# Side-chain requirements of a minibinder against a bacterial CSD domain-containing protein

The target is a bacterial CSD domain-containing protein.

Target sequence: MTGTIKKPMEGKTFGFISPQGGEKDVFFHQSALVGVTLEELEEGDAVTFDITPGEEGGKGPSATNVARA

Starting minibinder: SKFKVIVKYLNGINYLYIYRNGKLVKEEAGEDISAIVRIGDREIIVDVEVTDDDTLYIIIEDNGRFINQYVYDVKEYKEKGEEFSVEPEFSL

Predicted starting complex, target first:
Amino acid sequence: MTGTIKKPMEGKTFGFISPQGGEKDVFFHQSALVGVTLEELEEGDAVTFDITPGEEGGKGPSATNVARA
Amino acid sequence: SKFKVIVKYLNGINYLYIYRNGKLVKEEAGEDISAIVRIGDREIIVDVEVTDDDTLYIIIEDNGRFINQYVYDVKEYKEKGEEFSVEPEFSL
């Protein structure tokens, strides 16, 4: 899947991806990044990613294999 | 250790209460929270963030390792000016 970075405030260990096609934003932790650091990413940067489904109990889906497009 | 994380959201402000084994160990309030609970050499980090689509995230880390995220839609509560409240529990 492809999308663009939506970054939280400085100092966070996580971010969000706005998927191409207007779907809901997807959370990612910096440990899901491949070949890039969170500090190197900027708001609106194009990325590729996979979605890991959420679990019961309010746990949401997350992005994995997050790399620059 | 057993943790209970209570998050309340009212009028754009998050209120975070972290209990460890039944004892309150952290209390914070803000639009964006990053709370740290130290247990010996471990750091448990709880982030509370509300995105621009009115989704509330509770993000849990243990020594930098991602543990879980909890996701809630708070749009209706924001529109009505009502308090949203959740209390996820987990063990580490």
């Amino acid at each position: 899947m492809t999308g663009t970075i939506k970054k939280p405030m400085e100092g966070k260990t996580f971010g969000f991806i706005s998927p191409q096609g207007g779907e809901k934003d997807v959370f990612f932790h910096q440990s899901a990044l491949v070949g890039v650091t969170l500090e190197e990413l900027e708001e609106g940067d194009a990325v590729t990613f996979d979605i890991t489904p959420g679990e019961e109990g309010g746990k949401g889906p997350s992005a994995t294999n997050v790399a620059r497009a | 250790s057993k943790f209970k994380v209570i998050v309340k959201y009212l009028n754009g402000i998050n209120y975070l209460y972290i209990y460890r084994n039944g004892k309150l160990v952290k209390e914070e309030a803000g639009e964006d929270i990053s709370a740290i609970v130290r247990i010996g050499d471990r750091e448990i980090i709880v982030d509370v963030e509300v995105t621009d689509d009115d989704t509330l995230y509770i993000i849990i880390e243990d020594n930098g390792r991602f543990i879980n995220q909890y996701v809630y839609d708070v749009k209706e509560y924001k529109e009505k000016g009502e308090e949203f409240s959740v209390e996820p529990e987990f063990s580490l």

All structures and binding outcomes described here are computational predictions, and none comes from an experiment.

## The binder's strands and the target's aromatic face

The first candidate carries the binder edit N68Q, which is predicted to stabilize the complex relative to the starting design. Both amides lie against target K59. The longer glutamine may fit the lysine better, although the contacts show no difference. This candidate becomes the reference, the best design so far, on which subsequent edits are made.

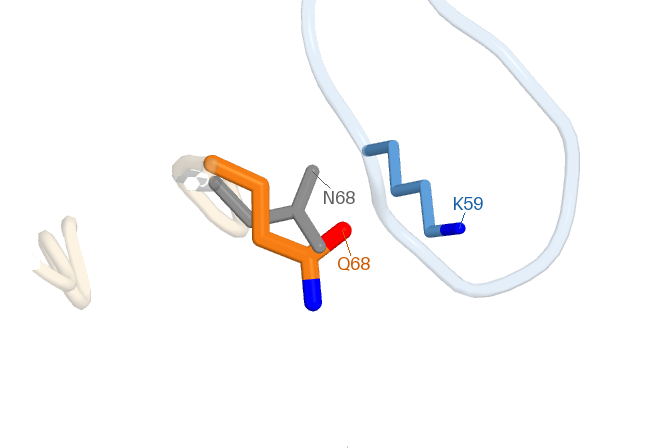
N68Q beside target K59, with the old side chain in gray, the new one in orange and the target in blue. Here and below, any dashes link polar atoms that lie close in one sampled model; the discussion ignores those that don't recur across predictions.

F66Q is expected to reduce affinity sharply. The phenylalanine rests on target F27 and H29, whereas glutamine finds no lasting partner, and binder E61 loses its hydrogen bond to H29. A new salt bridge from binder E49 to target K7 apparently cannot make up for the missing ring.

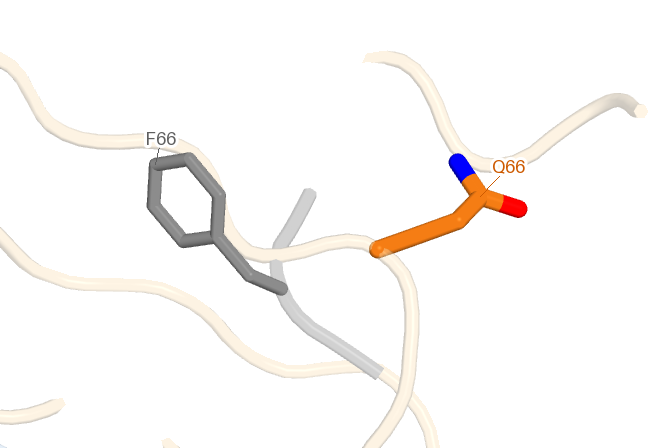
F66Q, with the old binder laid onto the new pose and no target residue near enough to draw.

I59R is predicted to destabilize the complex severely. The isoleucine sits against target F14 and F27, and a long, charged side chain plausibly fits this nonpolar site poorly. The candidate's pose is too uncertain to assign contacts to the arginine.

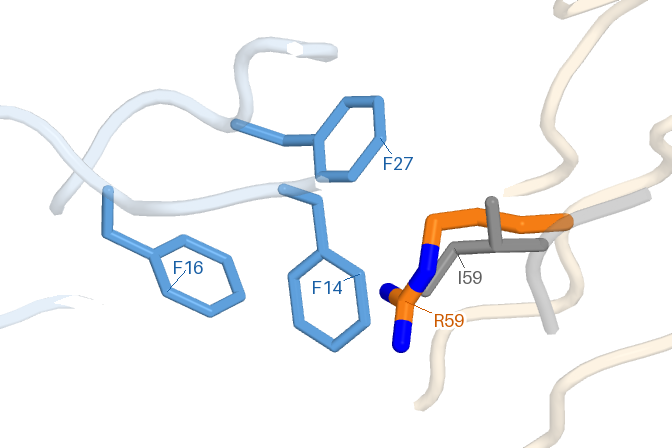
I59R with target F14, F16 and F27.

With E49F, expected affinity is essentially unchanged. Glutamate and phenylalanine both touch target F14 and F16, so a ring seems to add little here. The reference is kept.

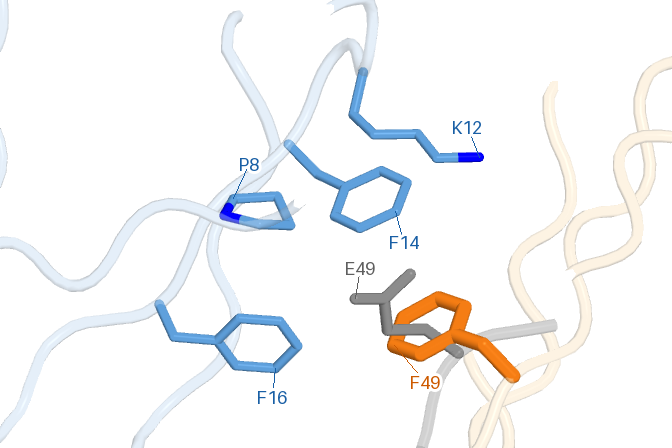
E49F with target P8, K12, F14 and F16.

## Charged contacts around target K12

D32N also leaves predicted stability about where it was, and is not adopted. The neutral amide gives up this binder loop's salt bridge to target K12. That bridge appears dispensable, perhaps because binder D47 pairs with the same lysine.

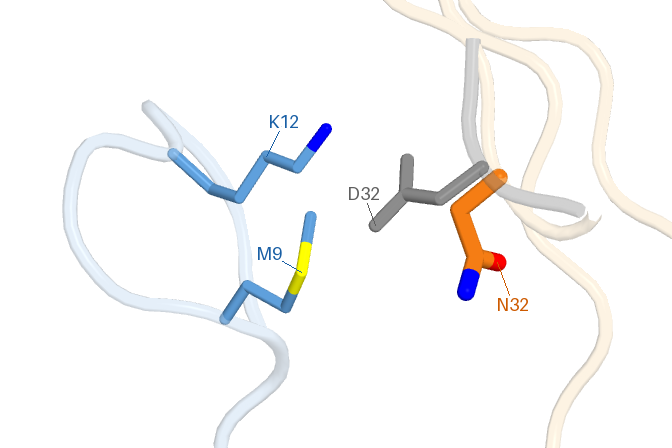
D32N with target M9 and K12.

The edit D47E is expected to reduce affinity. Like aspartate, glutamate bridges to target K12 and touches F14. The extra methylene may make the geometry less favorable, but the contacts do not explain the loss.

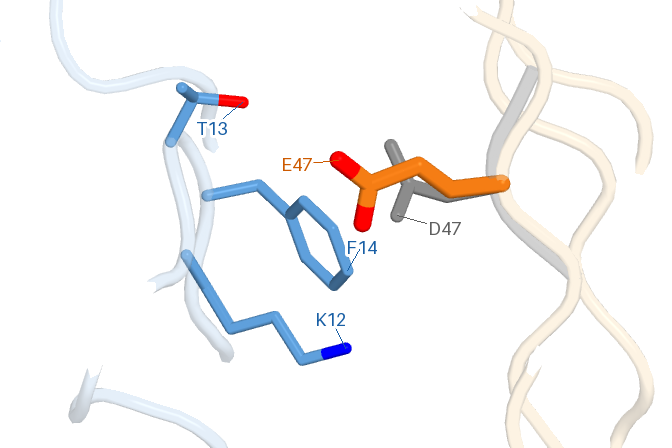
D47E with target K12, T13 and F14.

## The target's loops and the adjoining aromatic face

The paired edits D53Q/Q69N are predicted to enhance affinity. Binder D53 lies near the like charge of target D25, while the neutral Q53 rests against D25 and hydrogen-bonds to the backbone of E23 and D25. N69 retains the glutamine's contacts with target F27, G60 and P61, and shows a main-chain hydrogen bond to G60, as seen in the starting design. Relief of repulsion is a plausible cause, but neither edit is tested alone. Both enter the reference.

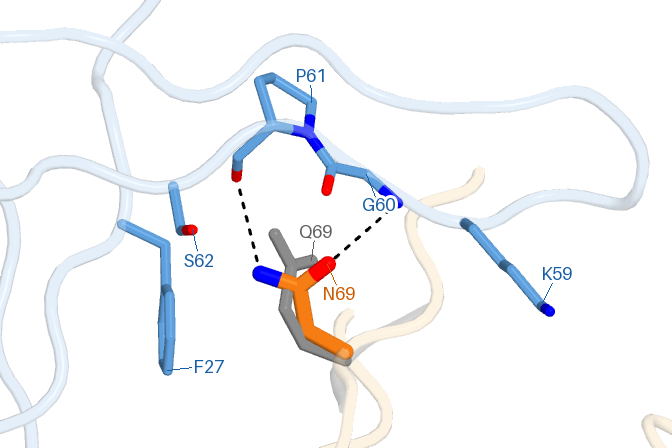
Q69N with target F27, K59, G60, P61 and S62.

Introducing I33L/Y72I is predicted to destabilize the complex. Binder I33 only grazes target K12, Y72 lies on target G58, and neither replacement holds a steady contact. Loss of a flat ring over the glycine may matter more, though the two effects cannot be separated.

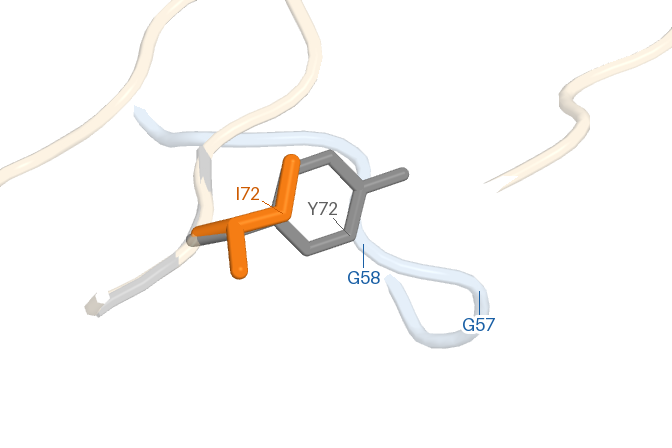
Y72I with target G57 and G58.

Y57L is expected to reduce affinity. Leucine keeps the tyrosine's partners, target F16 and F27, and also reaches F14. However, binder Y70 loses contact with target K59, and binder V71 loses its backbone hydrogen bond to G58. Nonpolar character alone seems insufficient, and the ring may help seat the neighboring strand.

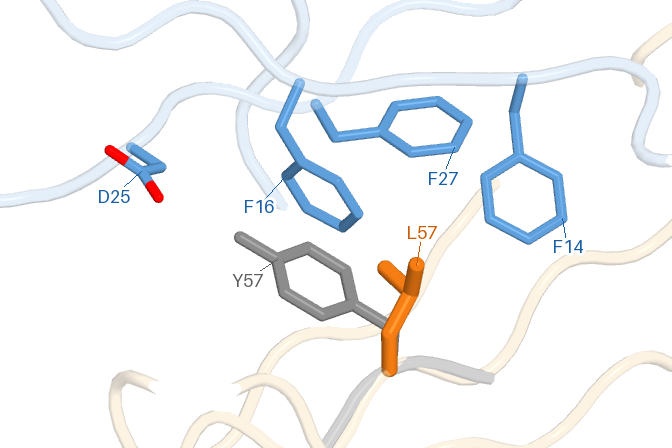
Y57L with target F14, F16, D25 and F27.

The combination D47E/V71A makes no appreciable difference to predicted stability, so the reference stands. E47 again contacts target K12 and F14. A71 no longer touches target G60 but preserves the hydrogen bond to G58, which requires only main-chain atoms. The earlier cost of D47E is not apparent, but the reference has also changed since then, so V71A cannot be credited with offsetting it.

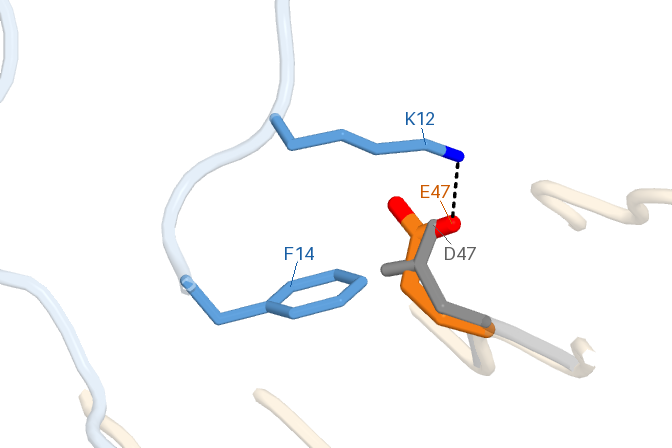
D47E with target K12 and F14.

For F66M, the prediction is a large reduction in affinity. Methionine still reaches target F27 and H29, but binder E61 no longer packs against H29, N69 loses its hydrogen bond to the target P61 backbone, and Y70 leaves target K59. Together with F66Q, this suggests that a flexible chain cannot replace the ring, even when it is hydrophobic.

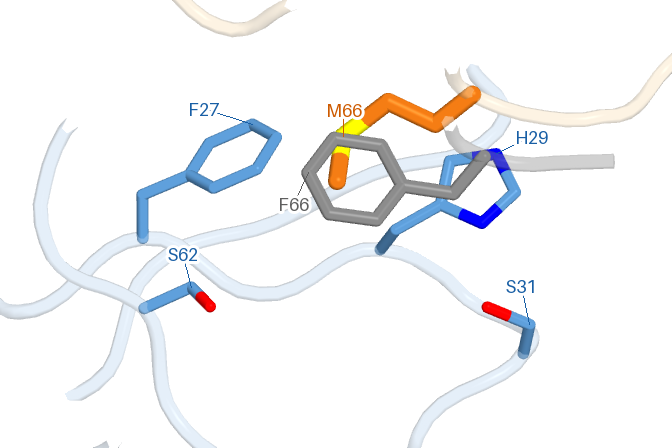
F66M with target F27, H29, S31 and S62.

Y57K is predicted to destabilize the complex greatly. Where tyrosine spans target F16 and F27, lysine touches only F16. Reduced coverage and a charge on a nonpolar surface could explain why it fares worse than leucine.

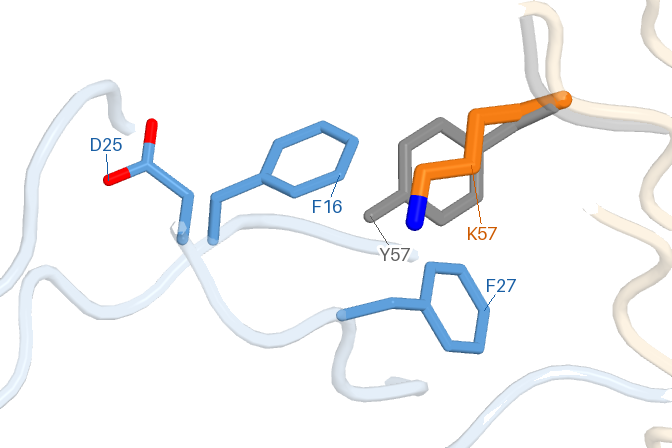
Y57K with target F16, D25 and F27.

Removing a hydroxyl through Y70F is expected to reduce affinity. The ring stays on target G58 but loses K59. The hydroxyl may extend or orient the side chain toward that lysine, although no hydrogen bond is seen.

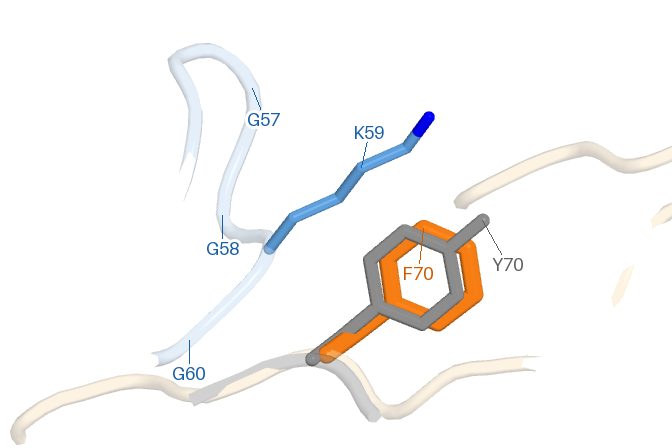
Y70F with target G57, G58, K59 and G60.

T55R is predicted to stabilize the complex. The short threonine has no consistent partner, whereas arginine lies along target K24 and hydrogen-bonds to the backbone of D25. This added reach probably outweighs the loss of contact between binder V71 and target G60. The candidate becomes the reference.

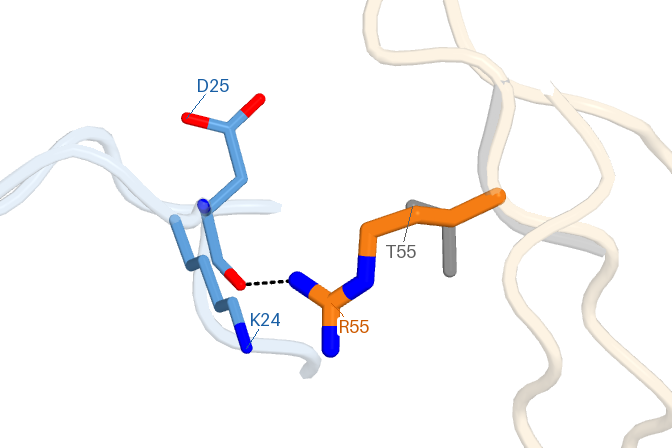
T55R with target K24 and D25.

The double reversal R55T/Q68N is expected to reduce affinity. T55 gives up the contacts with target K24 and D25. N68 still touches target K59, but binder Y70, V71 and Y72 lose contacts with the G58–K59 loop. The result agrees with the separate gains from T55R and N68Q.

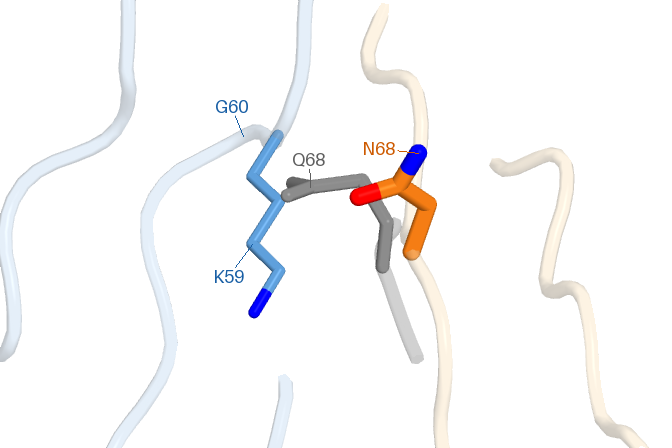
Q68N with target K59 and G60.

## Target H29, F14 and their neighbors

F66H is predicted to leave affinity about the same, and the reference retains phenylalanine. Histidine preserves the packing against target F27 and H29. New contacts elsewhere, including a salt bridge from binder R55 to target E56, bring no net gain. Set against glutamine and methionine, this result suggests that a flat aromatic shape matters more at position 66 than hydrophobicity.

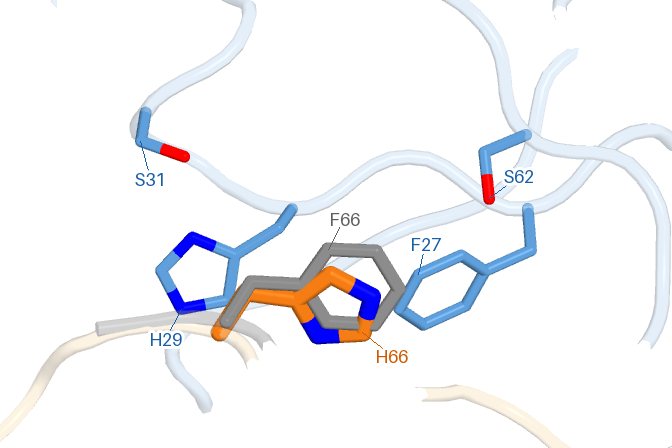
F66H with target F27, H29, S31 and S62.

A large loss of stability is predicted for R55Y/I59Y. Y55 stays against target K24 but lacks the hydrogen bond to D25. Y59 keeps target F14 and F27 and adds hydrogen bonds to T13 and H29, while binder E61 loses its own bond to H29 and binder Y57 loses F27. The bulkier residue at 59 may displace its neighbors, but either edit could be responsible.

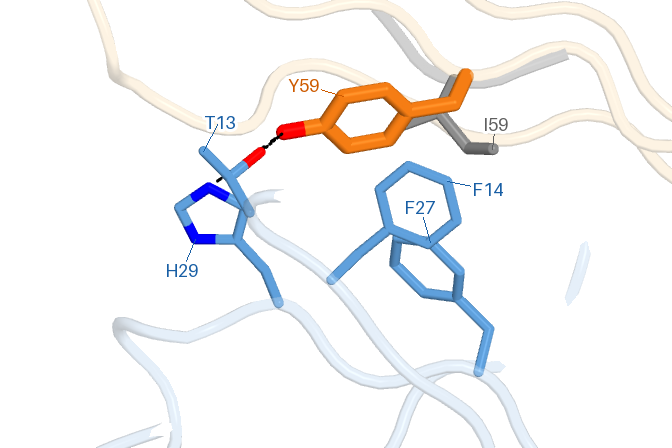
I59Y with target T13, F14, F27 and H29.

E49Y has no clear effect on expected affinity and is not carried forward. Glutamate touches target F14 in the current reference, and tyrosine extends to P8 and F16 as well. As with E49F, additional aromatic surface here appears to offer no advantage.

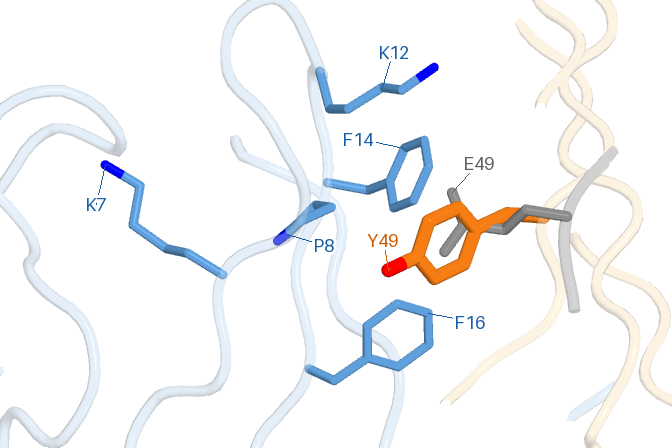
E49Y with target K7, P8, K12, F14 and F16.

Y57D/E61R is expected to reduce affinity drastically. D57 touches target F16 but not F27, repeating the pattern of Y57K. R61 keeps a hydrogen bond to target T13 but loses the glutamate's packing and hydrogen bond with H29. The other edits at 57 make the lost ring a likely contributor, while the share due to E61R is unknown.

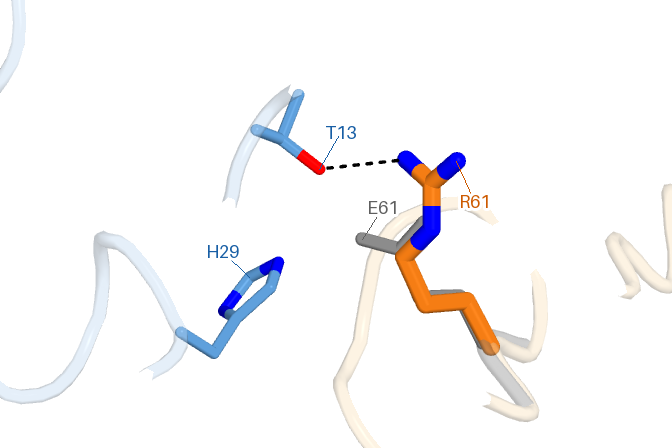
E61R with target T13 and H29.

## What the predictions favor

The best design overall carries D53Q/T55R/N68Q/Q69N. It is predicted to form a much more stable complex than the starting design, and its interface is modelled with confidence.

Final minibinder: SKFKVIVKYLNGINYLYIYRNGKLVKEEAGEDISAIVRIGDREIIVDVEVTDQDRLYIIIEDNGRFIQNYVYDVKEYKEKGEEFSVEPEFSL

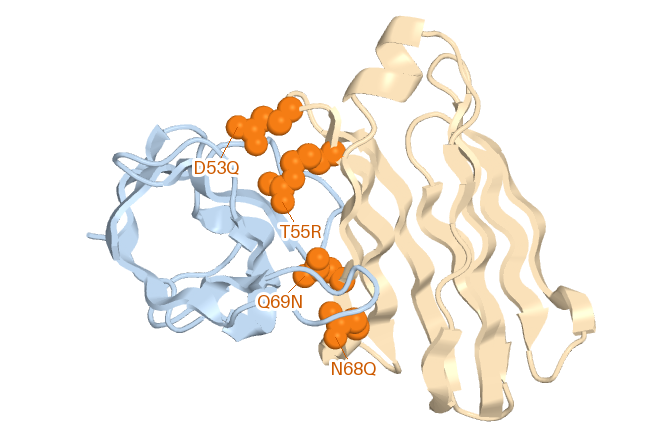
The final complex, with the target in pale blue, the binder in pale orange and the side chains that differ from the start as orange spheres.

The predictions favor a binder that covers target F14, F16, F27 and H29 with well-matched shapes. This means tyrosine at binder position 57, the compact isoleucine at 59, and a ring, phenylalanine or histidine, at 66. Binder E61 complements them by hydrogen-bonding to target T13 and H29, although it is never varied alone.

Around this core, the predictions favor polar side chains able to reach the target's E23–D25 backbone: arginine at binder position 55 and, with evidence only from a paired edit, neutral glutamine at 53. Along the target's G58–P61 segment, they favor binder Q68 and Y70, with N69 and V71 supplying backbone hydrogen bonds and Y72 covering G58. Aspartate is the safer choice at binder position 47 opposite target K12, whereas positions 32 and 49 tolerate the edits tried.

The changes to avoid are a charge at binder position 57 or 59, loss of the ring at 57 or 66, and removal of the Y70 hydroxyl. Enlarging residue 59 is also suspect, since new contacts there coincide with the loss of established ones nearby.